Scientist: The target is the bacterial isochorismatase family protein YecD: MKSALLVIDVQEGLFTPPPADAGAVVERINRLSAGARKAGAPVIFIQHQTAHQELPHGSDAWRLHAGLQVEEGDHRVEKTTPDSFLRTRLGPLLIANGVSRLVICGYSTEFCVDTTTRRAAGLGYPVTLAADAHTSHDKPHASGRQIREHHNATLSNIESFGVAINALPTADVRF

The starting binder is a nanobody: QVQLQESGGGLVQAGGSLRLSCAASGNTFGLFAMGWYRQAPGKEREFVAAIDESGVTDYADSVKGRFTISRDNAKNTVYLQMNSLKPEDTAVYYCASGAAKYWGQGTQVTVSS

In silico complex, binder last:
Amino acid sequence: MKSALLVIDVQEGLFTPPPADAGAVVERINRLSAGARKAGAPVIFIQHQTAHQELPHGSDAWRLHAGLQVEEGDHRVEKTTPDSFLRTRLGPLLIANGVSRLVICGYSTEFCVDTTTRRAAGLGYPVTLAADAHTSHDKPHASGRQIREHHNATLSNIESFGVAINALPTADVRF
Amino acid sequence: QVQLQESGGGLVQAGGSLRLSCAASGNTFGLFAMGWYRQAPGKEREFVAAIDESGVTDYADSVKGRFTISRDNAKNTVYLQMNSLKPEDTAVYYCASGAAKYWGQGTQVTVSS
């Protein structure tokens, strides 16, 4: 089975101000992407964009976070919803690269990471969620760390998709 | 369960055209992306074209401008229109779903010089 790494929405505007553990999360994402490239697994950076305001295509806010290590062979996918597959080239790109399972990391845990993880499982992709490599901002009802911990437990407990969702620390993720 | 069945292969002269079909049957609810691959004798299977349920496509460089992938969601069928065929297009063509979950049996395309 061939894996791909999805790095969801790790973008300048979304990390300004920084979400919970931002520096550590970016460092872990760089460890994941390096591991993926070494194993011949595609690295796919997903960028969210809006028609106006926060994340217009091509703006400084829209650009990938400067701390990310990006290599020439990596892929970019642009999206306008929390679902990285919906009306994007992600589905065809995964087919073109012979991908049959996914490793997911990025931002935000409770929106784009959550939505894309569930969608991937529903489409038949086994998912490894990098448990310490996704994050969110603190909210009035929960800290970013609480949100991350909750989603690691919840997403990995969903059994009815017919494929597994596992939540593993970055150090335990294999490509 | 989903079953994928290719058809439309055959023998064709160089410069000619063929249209392959991939019919999906069974529980096709939620089929999202579909693709065509090919395998020539003694070679590894290679990607040809892919399409998602919204019509977003991707193509291998070797077939761009000559092949067109399309789908008819009402019929659960994906097509590959192959124009300007060359002898190097000779292969068994396979239809597959995303995540490599379901594969067809393959259909032979032979392009004579």
């Amino acid at each position: 089975m061939k894996s791909a790494l999805l790095v969801i929405d790790v973008q300048e505007g979304l990390f300004t101000p920084p979400p919970a553990d931002a520096g550590a999360v970016v460092e872990r994402i760089n460890r994941l992407s390096a591991g993926a490239r070494k194993a011949g697994a595609p690295v796919i950076f997903i960028q969210h964009q809006t028609a106006h305001q926060e994340l217009p295509h091509g703006s400084d806010a829209w650009r990938l976070h400067a701390g990310l290590q990006v290599e020439e062979g990596d892929h970019r996918v642009e999206k306008t919803t929390p679902d990285s597959f919906l009306r994007t080239r992600l589905g065809p790109l995964l087919i073109a690269n012979g991908v049959s399972r996914l490793v997911i990391c990025g931002y935000s845990t409770e929106f784009c990471v959550d939505t894309t993880t569930r969608r991937a499982a529903g489409l038949g992709y086994p998912v490894t969620l990098a448990a310490d490599a996704h994050t969110s901002h603190d909210k009035p009802h929960a800290s970013g760390r609480q949100i991350r911990e909750h989603h690691n437990a919840t997403l990995s407990n969903i059994e009815s998709f017919g494929v597994a969702i596992n939540a593993l620390p970055t150090a335990d993720v294999r490509f | 369960q989903v079953q994928l069945q290719e058809s439309g292969g055959g023998l064709v002269q160089a410069g000619g055209s063929l249209r392959l079909s991939c019919a999906a049957s069974g529980n096709t609810f939620g089929l999202f992306a579909m693709g065509w691959y090919r395998q020539a004798p003694g070679k590894e299977r290679e990607f040809v074209a892919a399409i998602d349920e919204s019509g977003v496509t991707d193509y291998a460089d070797s077939v761009k401008g000559r092949f067109t992938i399309s789908r008819d969601n009402a019929k659960n069928t994906v097509y590959l229109q192959m124009n300007s065929l060359k002898p190097e297009d000779t292969a068994v063509y396979y239809c597959a779903s995303g995540a490599a979950k379901y594969w067809g049996q393959g259909t032979q395309v032979t392009v004579s010089s």

Where do they meet, numbering sequentially along each chain?

Colleague: Every structure and outcome here is a model's prediction, unverified by experiment. The site centres on the target helix carrying G91, P92, I95 and A96, covered by binder A33, Y37, F47, A50 and D52. Y37 also hydrogen-bonds to the backbone of target I95. Further out, binder F32 rests on target F85 and L123, binder V56 meets target R89, and the backbone of binder A99 hydrogen-bonds to target Y125.

Scientist: The first trial is G98D in CDR3, where the glycine grazes target I95 and Y125. Does the variant still hold onto the target as well as before?

Colleague: No, it is predicted to hold on far less well. The model cannot place it reliably, so there are no new contacts to read. A carboxylate may be costly beside these largely nonpolar residues. The starting design remains the template, the best design so far, on which each substitution is made.

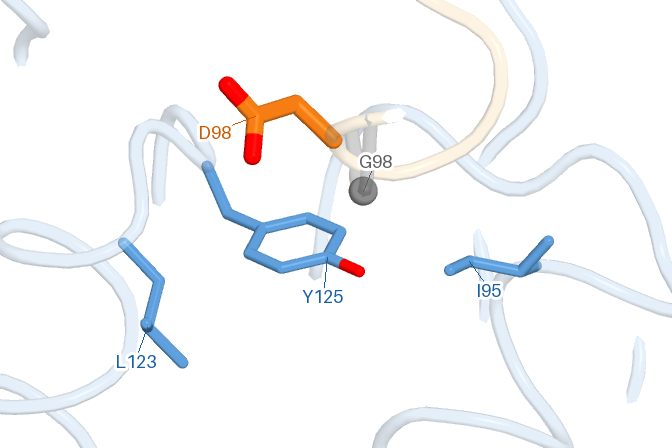
Binder G98D beside target I95, L123 and Y125, with the old side chain gray, the new one orange and target residues blue. Here and below, any dashes link polar atoms that lie close in one sampled model; the text follows the consensus of the predictions, so the two can differ.

Scientist: Binder V56, in CDR2, leans on target R89. I'm worried V56L might wreck binding. Should I be?

Colleague: Yes, binding is predicted to worsen greatly, and no dependable complex emerges. Both residues are hydrophobic, so I suspect shape: leucine branches one carbon further from the backbone than valine, which may fit this spot poorly. The template is unchanged.

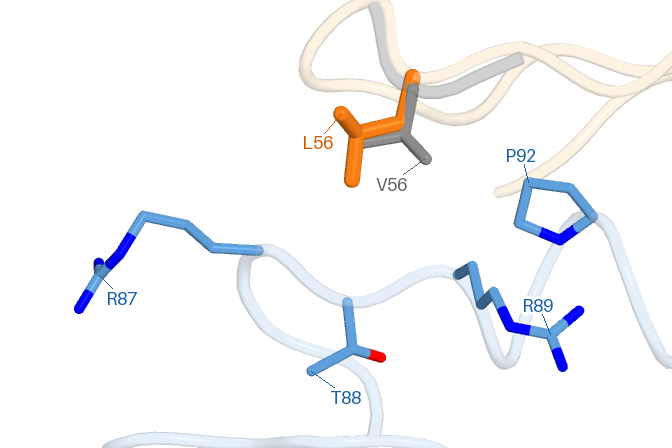
Binder V56L with target R87, T88, R89 and P92.

Scientist: Binder G35, in CDR1, only brushes target I95. Is G35F worth synthesizing if my goal is tighter binding?

Colleague: No, it is expected to bind far worse, so the glycine stays. The variant's placement is uncertain, but a phenyl ring plausibly takes up room that target I95 needs.

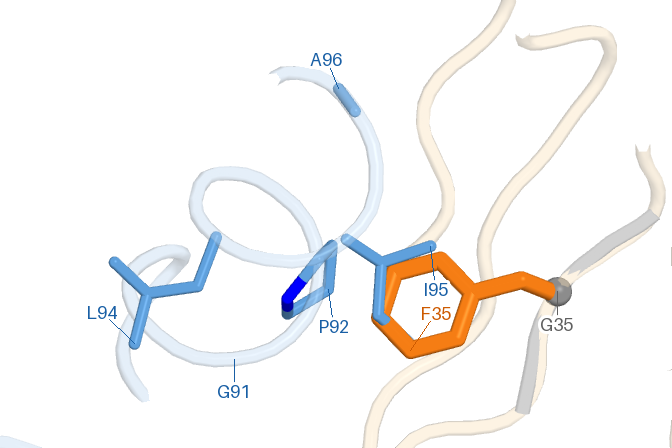
The G35F variant laid onto the earlier design's pose, with target G91, P92, L94, I95 and A96.

Scientist: Binder F32, also in CDR1, lies against target F85 and L123. Would F32R bind more weakly than the template, or more strongly?

Colleague: Much more weakly, by the prediction, and it is dropped. No convincing binding arrangement appears. Perhaps this particular template has too little grip elsewhere to afford trading a hydrophobic ring for a charge.

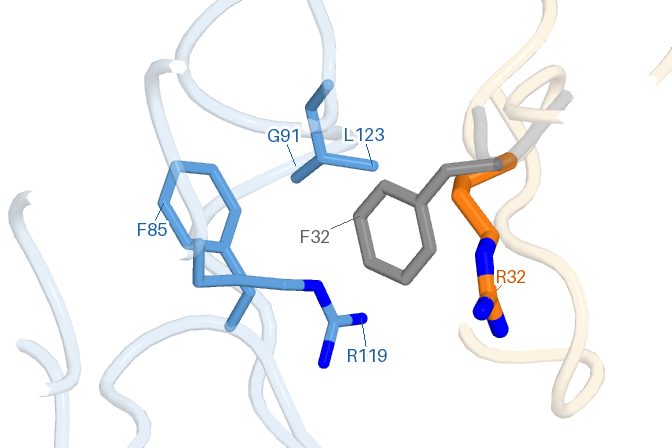
Binder F32R with target F85, G91, R119 and L123.

Scientist: Back to binder V56 and its contact with target R89. Does V56I weaken binding?

Colleague: No, it greatly strengthens predicted binding. I56 keeps target R89 and also reaches R87 and T88 in the adjoining loop. Isoleucine adds a carbon while preserving valine's branch next to the backbone, which may be why it fits where its isomer leucine does not. The V56I variant becomes the template.

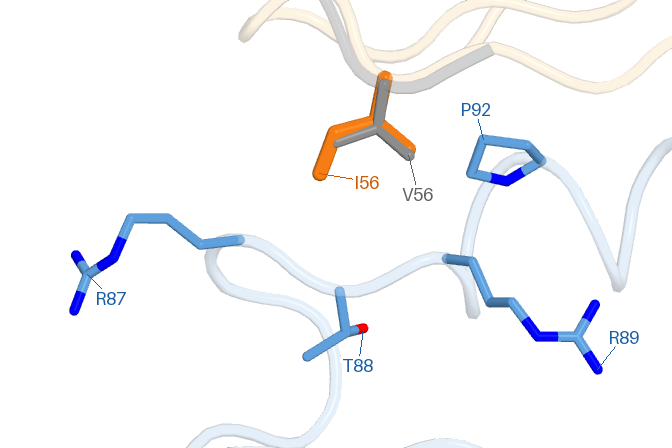
Binder V56I with target R87, T88, R89 and P92.

Scientist: Binder E53, in CDR2, just reaches target R119. Does E53R hold on as well as the template?

Colleague: No, its modelled hold is far poorer. R53 finds no lasting contact with the target. Reversing the charge probably turns a loose attraction to R119 into repulsion, since charges act even without close packing. E53 stays.

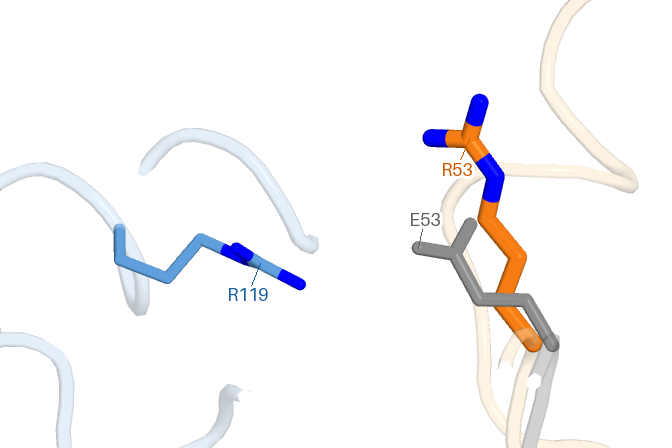
Binder E53R with target R119.

Scientist: Binder D58, in CDR2, sits against target P92. Should I worry that D58E might wreck binding?

Colleague: No, it is predicted to enhance it. E58 still touches P92 and gains a salt bridge with target R89. The extra methylene likely brings the same negative charge within reach of the arginine. The template is now V56I/D58E.

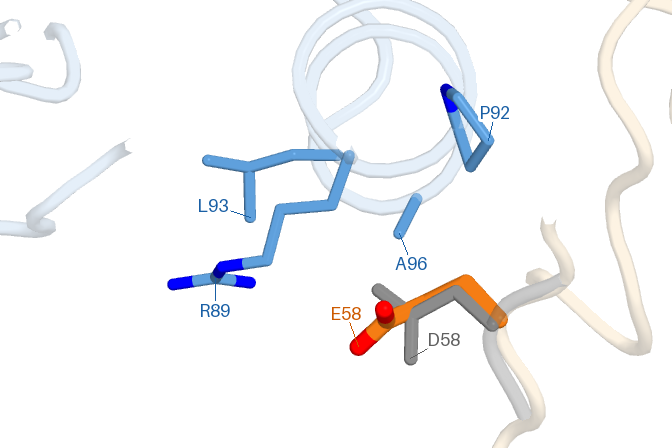
Binder D58E with target R89, P92, L93 and A96.

Scientist: Binder D52, in the same loop, also rests on target P92. Is D52R worth making for tighter binding?

Colleague: No, its computed binding is far worse, so D52 stays. The model settles on no trustworthy complex. Arginine may be too long for this spot, and its charge may be unwelcome on a target surface already bearing R87, R89 and R119.

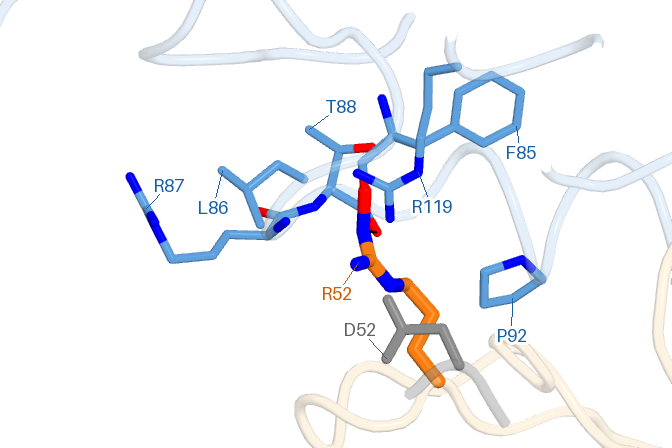
Binder D52R with target F85, L86, R87, T88, P92 and R119.

Scientist: Binder A99, in CDR3, touches target G124 and Y125 and makes that backbone hydrogen bond to Y125. Would A99P bind more weakly or more strongly?

Colleague: Probably neither; the predictions are roughly equal. P99 keeps both neighbours and adds target S100, but the hydrogen bond disappears, consistent with proline lacking a backbone NH. The added packing may offset that loss. The template keeps alanine.

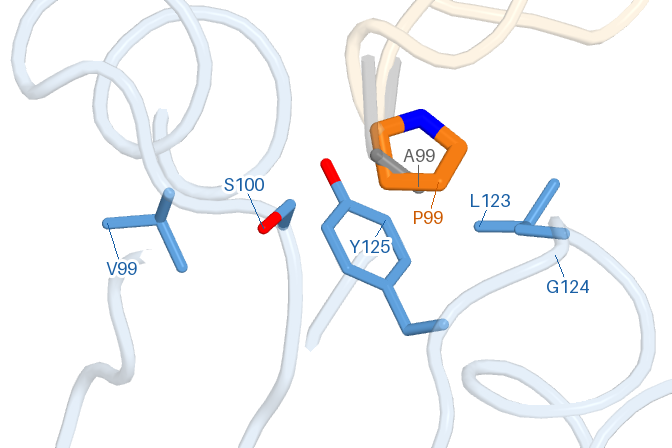
Binder A99P with target V99, S100, L123, G124 and Y125.

Scientist: In the current template, binder F32 nestles against target L123. Does F32I weaken binding?

Colleague: No, predicted binding looks unaffected. I32 meets L123 too, suggesting that this contact does not require an aromatic ring. With no clear gain, F32 stays.

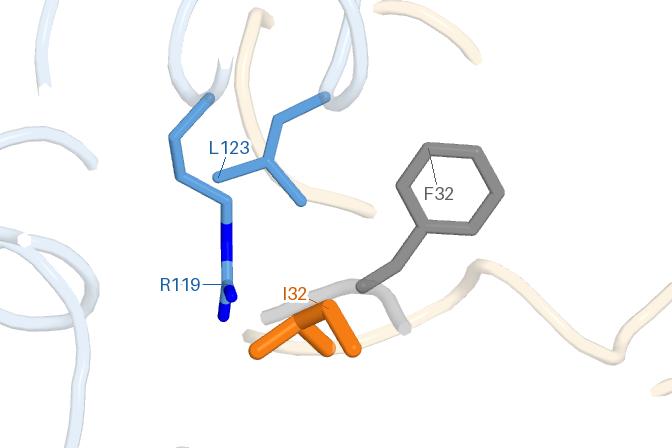
Binder F32I with target R119 and L123.

Scientist: Its CDR1 neighbour L31 makes only glancing contact with target L123. Does the L31I variant hold on as well as before?

Colleague: Yes, about as well in the model. I31 skims target R119 and L123. The position seems too peripheral for branching to matter much, and the template keeps leucine.

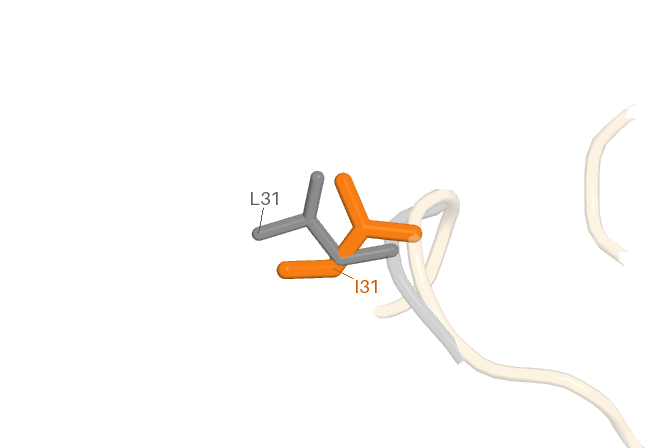
Binder L31I, with no target residue close enough to be drawn.

Scientist: Binder A100, in CDR3, lightly touches target V99 and S100. I'm worried A100L might ruin binding. Should I be?

Colleague: No, binding is expected to improve. L100 settles against target G98. Binder Y37 also gains a hydrogen bond to that glycine's backbone, while giving up its packing against target I95. The larger side chain may seat the nanobody a little differently, so the benefit could be partly indirect. The template becomes V56I/D58E/A100L.

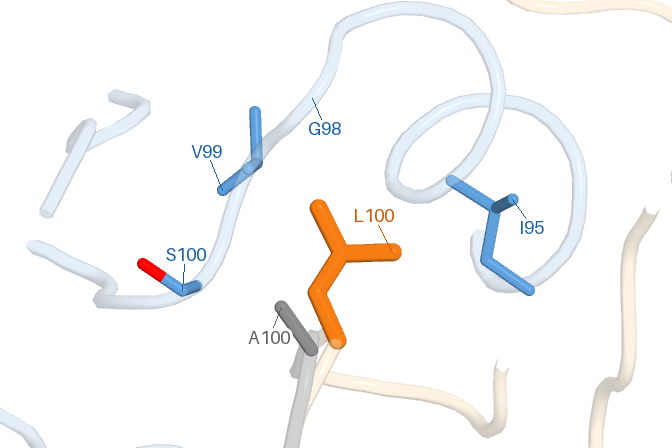
Binder A100L with target I95, G98, V99 and S100.

Scientist: With binder L100 now resting on target G98, is L100K worth synthesizing for a tighter grip?

Colleague: No, it is predicted to bind far worse. K100 still meets target G98, but two hydrogen bonds vanish: binder Y37 to the target G98 backbone, and the binder A99 backbone to target Y125. In exchange, Y37 regains its packing on target I95, and the backbone of binder G98 bonds to Y125. My inference is that a flexible, charged side chain shifts CDR3 into a poorer arrangement. L100 stays.

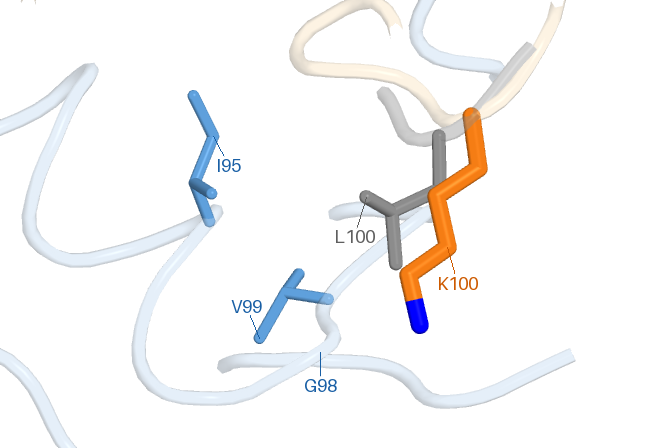
Binder L100K with target I95, G98 and V99.

Scientist: On this template, binder F32 contacts target F85 and L123. Would F32R make binding weaker here, or stronger?

Colleague: Probably neither; computed binding is roughly equal, although the same substitution is very damaging in the starting design. R32 keeps L123, loses F85 and sits near the like charge of target R119. Its aliphatic stem may supply some packing, while the substitutions adopted since may anchor the complex well enough to tolerate the charge. The template retains F32.

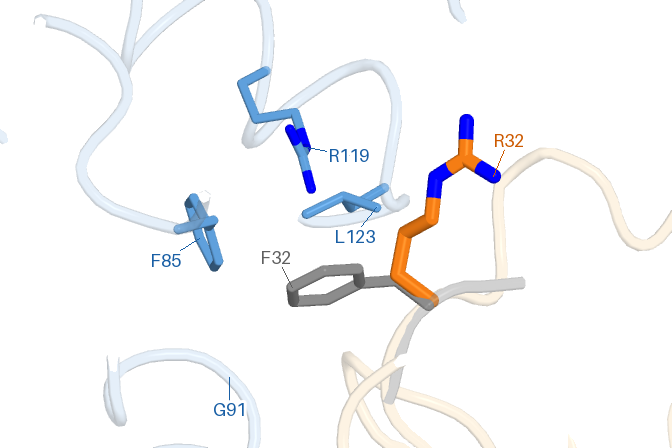
Binder F32R alongside target F85, G91, R119 and L123.

Scientist: Binder G98, in CDR3, has faint contacts with target I95, L123 and Y125. Does G98A weaken binding?

Colleague: No, modelled binding is about the same. A98 brushes the same residues just as lightly, so a methyl group apparently fits without adding much, and glycine stays. Aspartate's size or charge could explain its poorer showing, though that trial uses a different template.

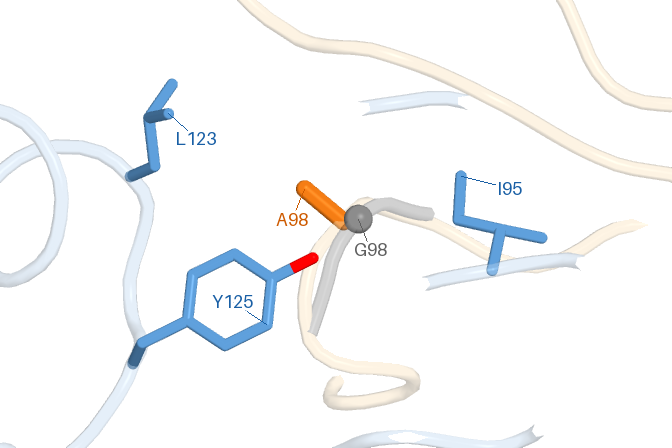
Binder G98A with target I95, L123 and Y125.

Scientist: Which design comes out best overall?

Colleague: V56I/D58E/A100L, with far better predicted binding than the start and a confidently modelled interface. Its sequence is: QVQLQESGGGLVQAGGSLRLSCAASGNTFGLFAMGWYRQAPGKEREFVAAIDESGITEYADSVKGRFTISRDNAKNTVYLQMNSLKPEDTAVYYCASGALKYWGQGTQVTVSS

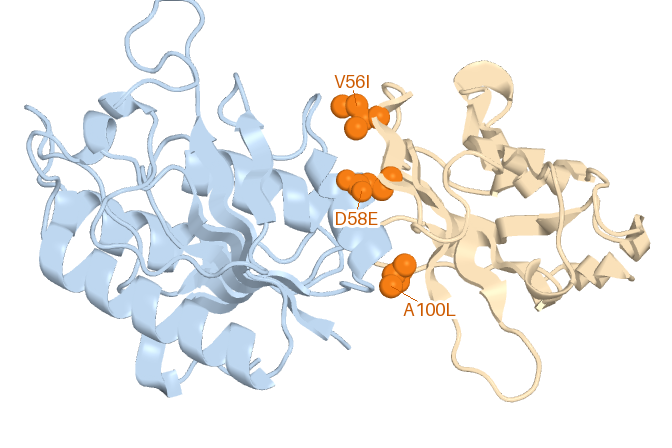
The whole final complex, with the target pale blue, the binder pale orange and the side chains that differ from the start as orange spheres.

Scientist: So what does this target want from a binder?

Colleague: The predictions favor a snug, mostly nonpolar cover for the target helix from G91 to A96, supplied by binder A33, F47 and A50, with D52 against target P92. Binder Y37 adds hydrogen bonds to the backbone of target I95 and G98, and the binder A99 backbone bonds to target Y125, though proline there does about as well.

In CDR2 they favor isoleucine at 56, lying along target R87 to R89, and glutamate at 58, long enough to pair with R89. In CDR3 they favor hydrophobic leucine at 100, against target G98. Binder position 32 covers target L123 comparably with phenylalanine or isoleucine.

They argue against a bulky ring at binder 35, leucine at 56, aspartate at 98, lysine at 100, and arginine at 52 or 53, near the target's own arginines. Arginine at 32 is tolerated only in the improved template, so a substitution is best judged in the design that will carry it.